Designing a nanobody against the B5 domain of a phenylalanine-tRNA ligase

The target is the B5 domain of the phenylalanine-tRNA ligase beta subunit from Brucella abortus biovar 1. The site is mostly helical, with a nonpolar patch bordered by acidic and basic side chains.

Target sequence: HTARVIDFPVTEVKRLTGLDVSYEDAFDILKRLGFGVEGDGKTIRATVPSWRGDVEGKADLVEEVMRIHGINRIDP

Starting nanobody sequence: QVQLQESGGGLVQAGGSLRLSCTTSGRTSGIAIMSWFRQAPGEEREFVGAIMRKSGFTYYADSVKGRFTISRDNAKNTFYLQMNSLKTEDTAVYYCAAMVYPSPYSDDLESYWGQGTQVTVSS

Modelled complex:
């Protein structure tokens, strides 16, 4: 039952990929995906759901944010 | 600890195509994300797109979505940027970057950058 916890500074998304995602959007994205989320407006403490053995580190959280962020956007 | 070298830049007419390559060497097993960025004179560096090494998921900036494609050849330690339907505003120096876990015990990612390759799109 020990869950993996990743401390995720939301600025990592911009630093690693250049994608501008707000703290609120990243928080909501991870929450909707089933992660436990706590945070201070800069860093999200993300608890990985038990069925997501593929999420091991910050790069995997960046991927989840980018994947959902891309789905939520509407191109003309 | 990771070295990146871009190649494939050059002069191309608008509407044309060009493929950039980014060859990686050194400690490449820790690479988690490969990204392409570009910078035109007098502008800030702009994200172009990224590929996740583990999943192969790709993501693109809106300005290039549908025209650019990132792919990889793991056997050659090479990532590609296929640029189609090029426009004059795509003129820039293109950089590849790798985001790397420096050890199996680190959860921090370090970035490594190539020297850049010039792409010039003429009308």
């Amino acid at each position: 039952h020990t869950a993996r916890v990743i401390d995720f500074p939301v600025t990592e998304v911009k630093r690693l990929t250049g994608l501008d995602v707000s703290y609120e959007d990243a928080f909501d994205i991870l929450k909707r995906l089933g992660f436990g989320v706590e945070g201070d407006g800069k860093t999200i403490r993300a608890t990985v759901p038990s069925w997501r053995g593929d999420v091991e580190g910050k790069a995997d959280l960046v991927e989840e944010v980018m994947r959902i962020h891309g789905i939520n956007r509407i191109d003309p | 600890q990771v070295q990146l070298q871009e190649s494939g830049g050059g002069l191309v007419q608008a509407g044309g195509s060009l493929r950039l390559s980014c060859t990686t060497s050194g400690r490449t097993s820790g690479i988690a994300i490969m990204s392409w960025f570009r910078q035109a004179p007098g502008e800030e560096r702009e994200f172009v797109g990224a590929i996740m090494r583990k999943s192969g998921f790709t993501y693109y900036a809106d300005s290039v979505k549908g025209r650019f494609t990132i792919s990889r050849d793991n056997a050659k330690n090479t990532f590609y940027l296929q640029m189609n339907s090029l426009k004059t505003e795509d003129t820039a120096v293109y950089y590849c970057a790798a985001m790397v876990y420096p050890s199996p015990y680190s959860d921090d990612l370090e970035s490594y950058w190539g020297q850049g390759t010039q792409v010039t799109v003429s009308s």

Residues are numbered sequentially along each chain, not by an antibody scheme. All structures and binding effects here are predicted by computation, and none is measured.

The target's nonpolar patch includes Leu16, Ala59, Val62 and Met66. Its Asp54, Glu56, Asp60 and Glu63 supply negative charge, and its Arg15, Lys58, Arg67 and Arg73 positive charge. Every edit is in the binder, within the loops CDR1, CDR2 and CDR3. Each mutant is made from and compared with the reference, meaning the best design so far, initially the starting nanobody.

If Met52Phe goes into the binder, is the predicted complex more or less stable? More stable. In CDR2, methionine rests against target Glu63 and Met66, while phenylalanine keeps both and also reaches Val62. The broad, rigid ring probably covers this helical surface more fully. The mutant becomes the reference.

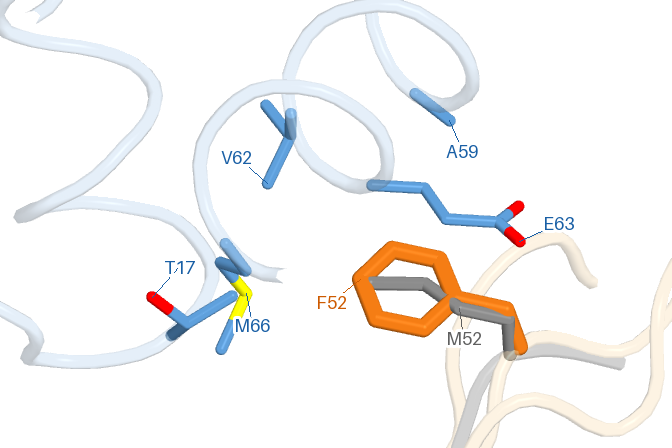
Met52Phe beside target Val62, Glu63 and Met66, with the old side chain gray, the new one orange and target residues blue. In every panel, a dashed line is a polar contact in that particular model; the text follows the consensus of the predictions, so the two can differ.

With Met99Phe, is the binder expected to become less sticky toward the target? No, about equally sticky. Either side chain at this CDR3 position lies against target Leu16, and the ring finds no new partner. The reference stays as it is.

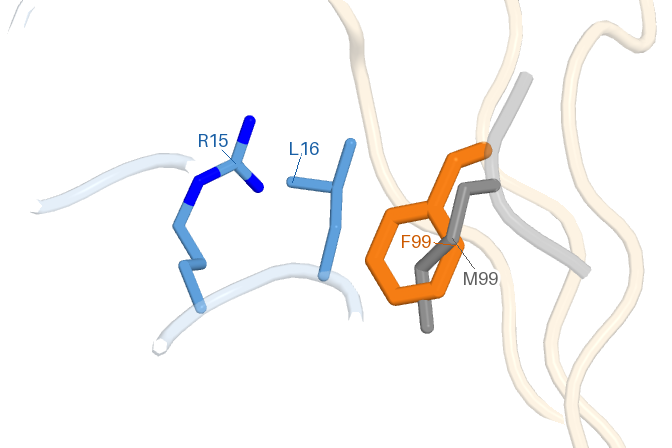
Met99Phe with target Arg15 and Leu16.

How is predicted binding affected by Leu109Val? It isn't, really. Like leucine, valine in CDR3 touches target Leu16 and Ala59 and hydrogen-bonds through its backbone to Arg15. Binder Tyr101 gains hydrogen bonds to the backbone of target Gly57 and Asp60, without evident net benefit. A smaller nonpolar side chain seems adequate, but the edit is not kept.

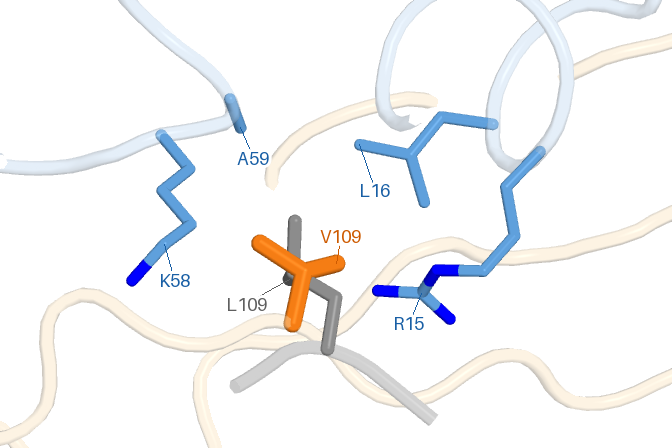
Leu109Val with target Arg15, Leu16, Lys58 and Ala59.

Do Met99Phe, Pro102Asp and Ser111Gly together make the modelled complex more or less stable? More stable. Position 99 still meets target Leu16, position 102 has no lasting target contact before or after, and Gly111 just grazes target Arg15, where serine had no steady partner. Elsewhere, binder Ser35 gains a hydrogen bond to the backbone of target Leu16, and binder Asp107 gains one to the backbone of target Lys58 while settling against Gly57.

These CDR3 edits may help by letting the loop sit differently. Met99Phe alone changes little, but the benefit cannot be assigned to any single edit. All three enter the reference.

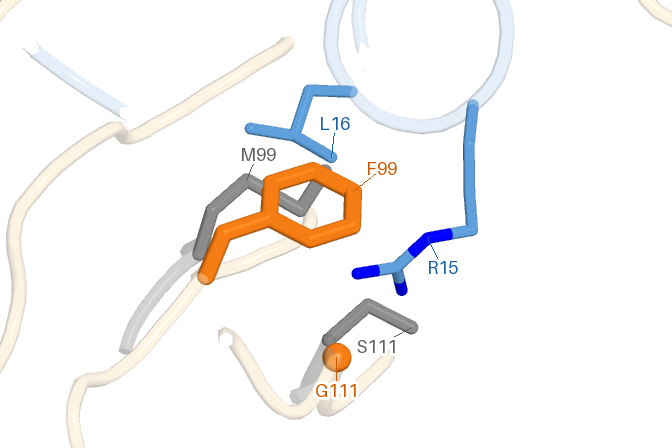
Met99Phe and Ser111Gly with target Arg15 and Leu16.

With Phe52Ile and Phe57Arg, is the binder predicted to become less sticky? Yes, less sticky. Ile52 keeps target Glu63 but loses Val62 and Met66. Position 57, also in CDR2, trades ring contacts with target Glu63, Met66 and Arg67 for a salt bridge to Glu63 and a positive charge near Arg67. Binder Tyr59 gains a hydrogen bond to target Glu63, while binder Leu109 loses target Leu16. The lost nonpolar contact may outweigh the polar gains, and the mutant is set aside.

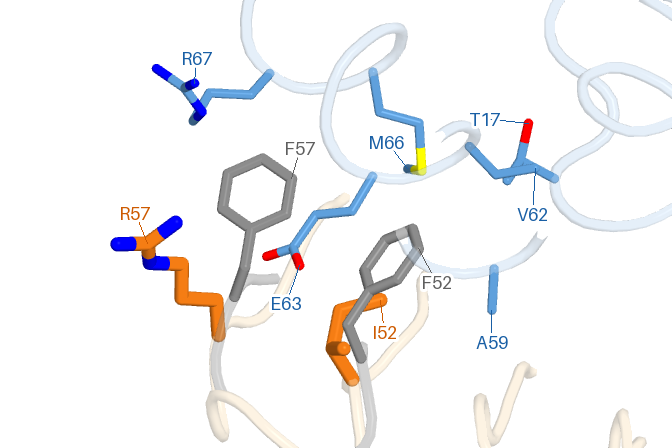
Phe52Ile and Phe57Arg with target Val62, Glu63, Met66 and Arg67.

How is computed binding affected by Ile33Thr with Asp108Gly? Negatively. In CDR1, isoleucine spans target Leu16 and Ala59, whereas the smaller, more polar threonine reaches only Leu16. In CDR3, glycine removes the salt bridge from position 108 to target Lys58. Among other shifts, binder Phe52 loses target Met66. Either edit could be responsible, and neither is kept.

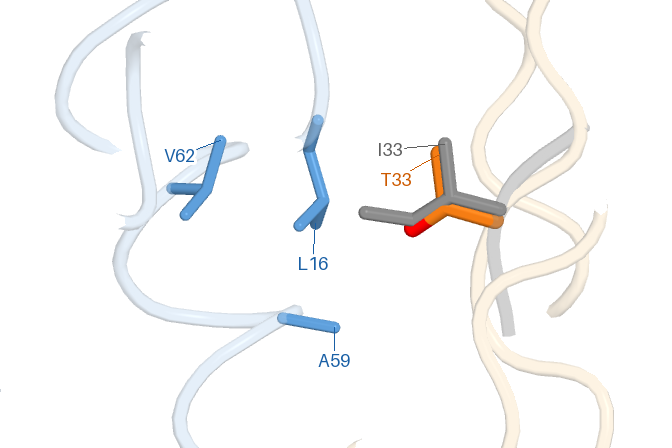
Ile33Thr with target Leu16, Ala59 and Val62.

If Arg53Leu and Phe57Arg go in, is the predicted complex more or less stable? More stable. Neither residue at position 53 holds a target contact. Arg57 gives up the ring's contacts with target Glu63, Met66 and Arg67 and sits near the like charge of Arg67, so the edited residues' own contacts do not explain the gain.

The benefit may be indirect: binder Phe47 now meets target Met66, binder Lys54 lies against target Asp60, and binder Tyr59 hydrogen-bonds to target Glu63. Phe57Arg has appeared in both a losing and a winning pair, so its own effect is unresolved. Both edits join the reference.

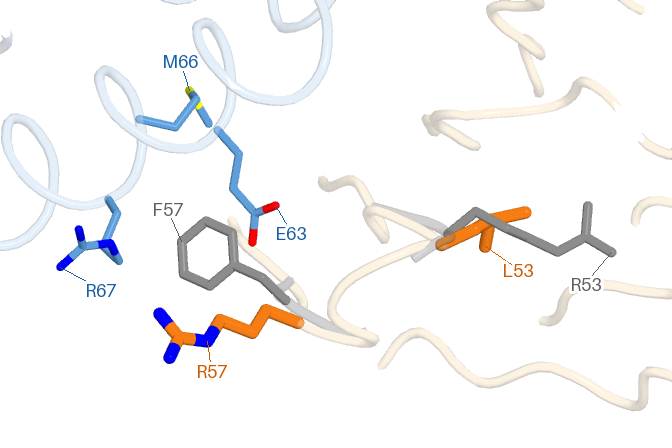
Arg53Leu and Phe57Arg with target Glu63, Met66 and Arg67.

Does Gly111Phe make the modelled binder less sticky? Yes, much less sticky. Glycine lightly brushes target Arg15, while phenylalanine finds no lasting partner. Binder Asp107 loses target Gly57 and its hydrogen bond to the Lys58 backbone, and binder Leu109 parts from target Lys58. A bulky residue here probably disturbs the shape of CDR3. Gly111 stays.

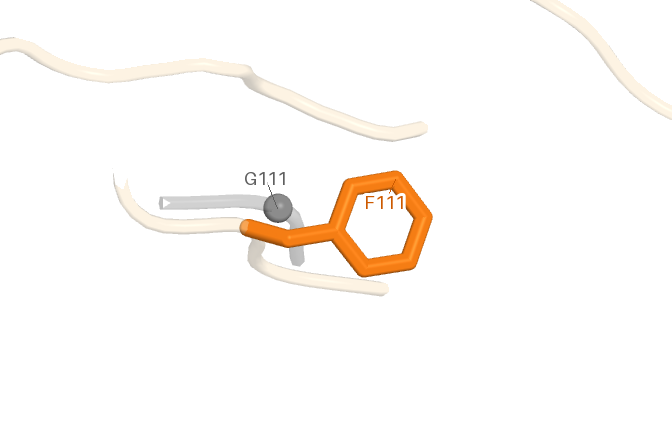
Gly111Phe, with no target residue near enough to be drawn.

How does Asp108Gly alone affect predicted binding? Very negatively. The salt bridge to target Lys58 dwindles to a faint contact. Neighboring binder Asp107 also loses its close fit against target Gly57 and Lys58, including the hydrogen bond to the backbone. Asp108 thus appears both to pair with the lysine and to support its neighbor. The earlier, milder loss with this edit involves a different reference, so it does not show that Ile33Thr compensates. Asp108 is retained.

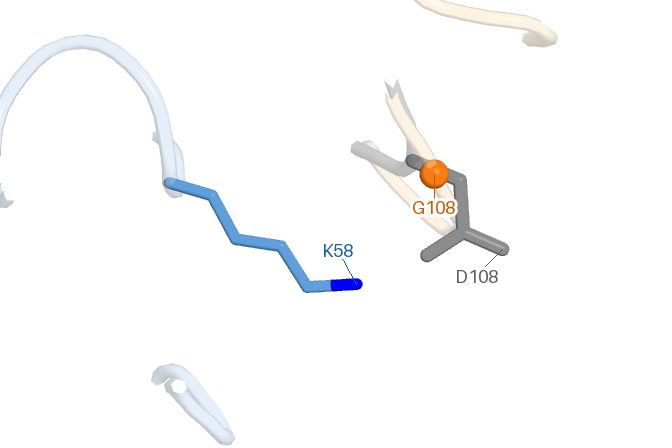
Asp108Gly with target Lys58.

With Phe52Asn, Ser55Lys and Arg57Trp, is the computed complex more or less stable? Far less stable. Asn52 hydrogen-bonds to target Glu63 but loses Val62. Lys55 exchanges serine's hydrogen bond to target Glu63 for salt bridges to Asp54 and Asp60. Trp57 removes the like charge near target Arg67 but only skims Glu63 and Glu64. Binder Ile33 and Ser35 both lose their hold on target Leu16. New polar pairs must compete with water and may not repay these losses. The reference is unchanged.

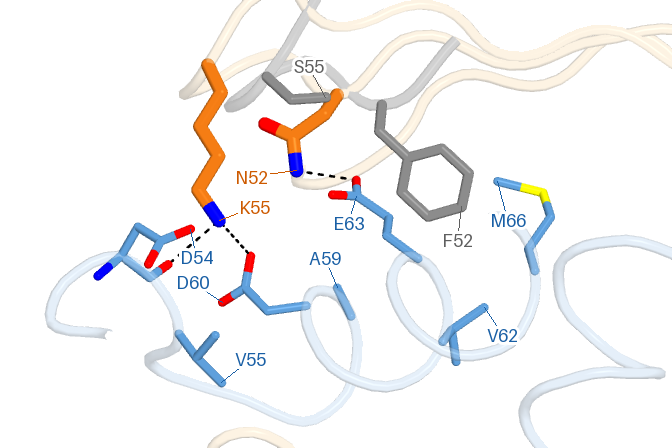
Phe52Asn and Ser55Lys with target Asp54, Asp60, Val62 and Glu63.

Are Ala32Val, Tyr101Met and Asp107Ile expected to make the binder less sticky? Yes, far less sticky. Val32 meets target Ala59 more fully than alanine does. However, Met101 loses tyrosine's contact with target Ala59 and its hydrogen bonds to the backbone of Lys58 and Ala59. Ile107 cannot form aspartate's salt bridge and holds target Lys58 only through a backbone hydrogen bond. The polar losses probably dominate, and none of the edits is kept.

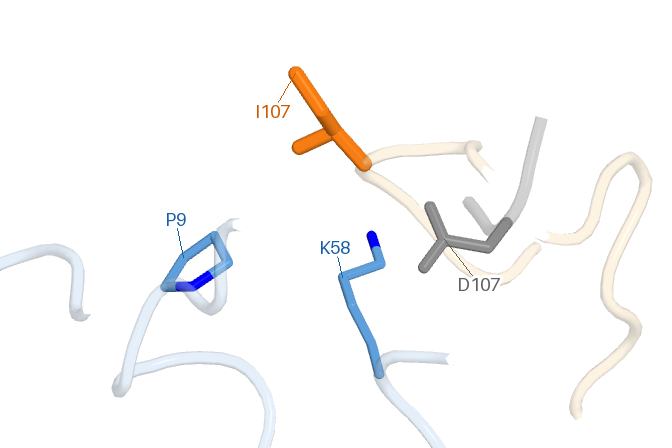
Asp107Ile with target Pro9 and Lys58, the old binder overlaid on the new pose.

How is modelled binding affected by Asp107Lys? Negatively. Aspartate fits against target Gly57 and holds Lys58 by a salt bridge and a hydrogen bond, whereas lysine makes only glancing contact with Glu56 and Lys58. Reversing the charge beside a target lysine is the likely cause. The reference keeps Asp107.

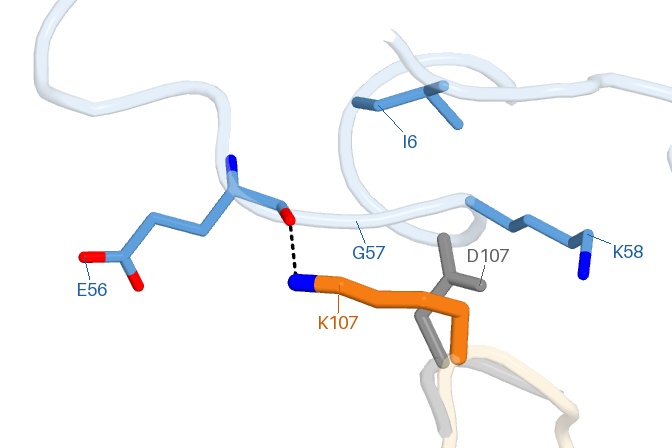
Asp107Lys with target Glu56, Gly57 and Lys58.

If Phe52Gln and Tyr59Gln go in, is the predicted complex more or less stable? Much less stable. Gln52 retains target Glu63 but loses Val62. Gln59 retains target Met66 but loses tyrosine's contacts with Glu63 and Arg67, including the hydrogen bond to Glu63. Flexible polar chains seem to cover this helix less well than rings, though the two effects cannot be separated. Neither edit is carried forward.

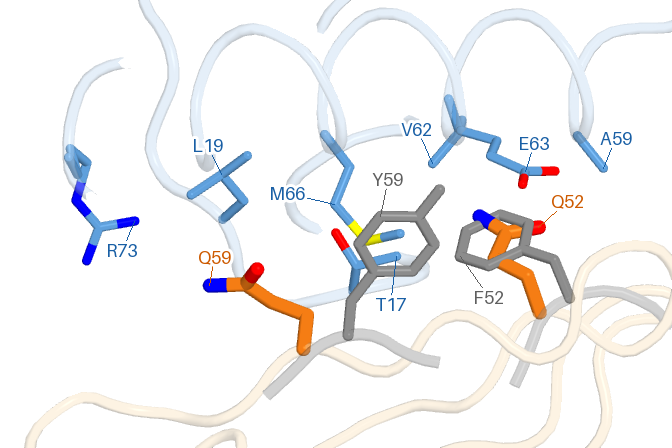
Phe52Gln and Tyr59Gln with target Val62, Glu63 and Met66.

With Ile33Glu and Leu109Arg, is the binder predicted to become less sticky? Yes, by a wide margin. Glu33 keeps target Leu16 but loses Ala59. Arg109 only brushes target Arg15, losing leucine's backbone hydrogen bond to it and the contacts with Lys58 and Ala59. The whole binder also shifts on the target. Charged groups probably suit this nonpolar patch poorly, and the reference stands.

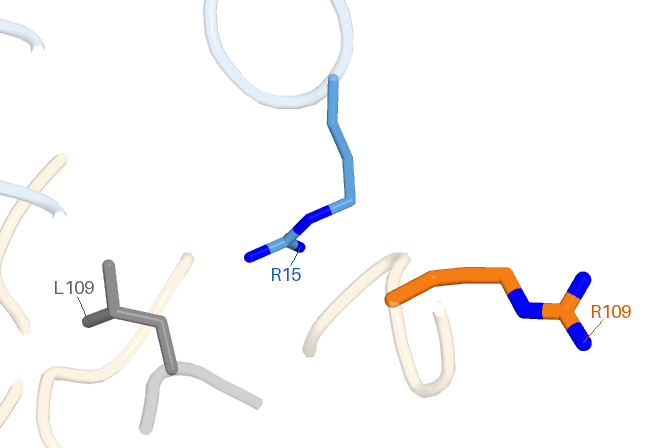
Leu109Arg with target Arg15, the old binder overlaid on the new pose.

How do Ile33Trp, Phe52Asp and Lys54His affect computed binding? Very negatively. Trp33 loses target Ala59, though it adds Thr17, Glu63 and a hydrogen bond to the Leu16 backbone. Asp52 loses target Val62 and brings negative charge near Asp60 and Glu63. His54 still hydrogen-bonds to the target but lacks lysine's salt bridges to Glu56 and Asp60. A poorer charge match between CDR2 and this acidic surface is a plausible cause. The edits are dropped.

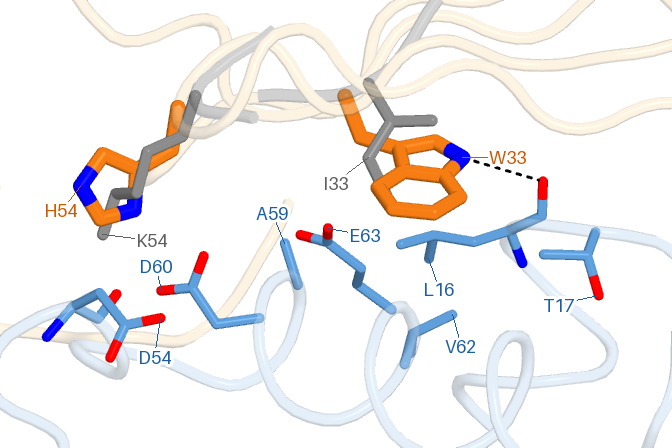
Ile33Trp and Lys54His with target Leu16, Thr17, Asp54, Asp60 and Glu63.

Do Phe52Pro, Asp107Phe and Asp108Glu leave the modelled complex more or less stable? Far less stable. Pro52 touches target Glu63 but no longer Val62. Phe107 has only a backbone hydrogen bond to target Lys58 and no salt bridge, while Glu108 preserves its position's bridge. Binder Ile33 also loses target Leu16, and binder Phe47 loses target Met66. The edits at 52 and 107 are the likelier causes, although none is isolated. The mutant is set aside.

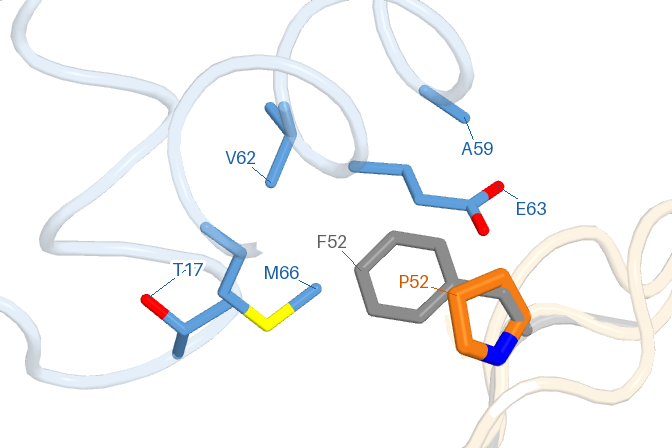
Phe52Pro with target Val62, Glu63 and Met66.

The best design overall carries Met52Phe, Arg53Leu, Phe57Arg, Met99Phe, Pro102Asp and Ser111Gly. It is predicted to bind far better than the starting nanobody, and its interface is modelled with confidence.

Final sequence: QVQLQESGGGLVQAGGSLRLSCTTSGRTSGIAIMSWFRQAPGEEREFVGAIFLKSGRTYYADSVKGRFTISRDNAKNTFYLQMNSLKTEDTAVYYCAAFVYDSPYSDDLEGYWGQGTQVTVSS

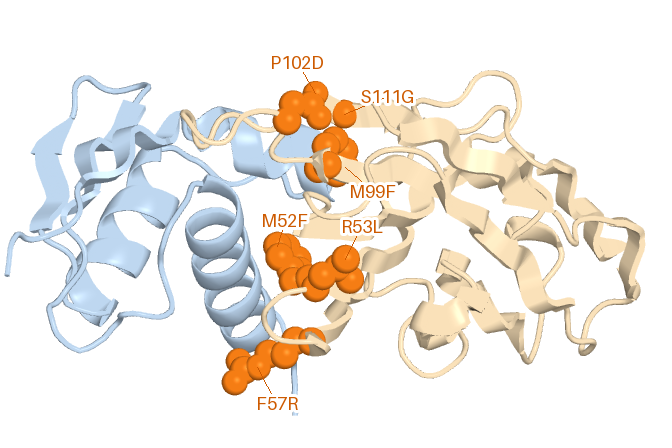
The whole final complex, with the target pale blue, the binder pale orange and side chains that differ from the start as orange spheres.

Against this target, the predictions favor nonpolar cover of the central patch with matching charges around it. In CDR2 they favor Phe52, the only residue tried there that reaches target Val62. With less direct support, they also favor binder Tyr59 along target Glu63 and Met66, and a positive binder Lys54 facing target Glu56 and Asp60. Near target Leu16 and Ala59, they favor nonpolar binder residues: isoleucine at 33, methionine or phenylalanine at 99, and leucine or valine at 109.

Around target Lys58, the predictions favor aspartates at binder positions 107 and 108, each supported by a single edit, along with glycine at 111 and probably the hydrogen-bonding Tyr101. They disfavor removing either acid or putting a bulky ring at 111. On the evidence of combined edits, they also disfavor giving up the rings at 52 and 59 or placing charges at 33 and 109.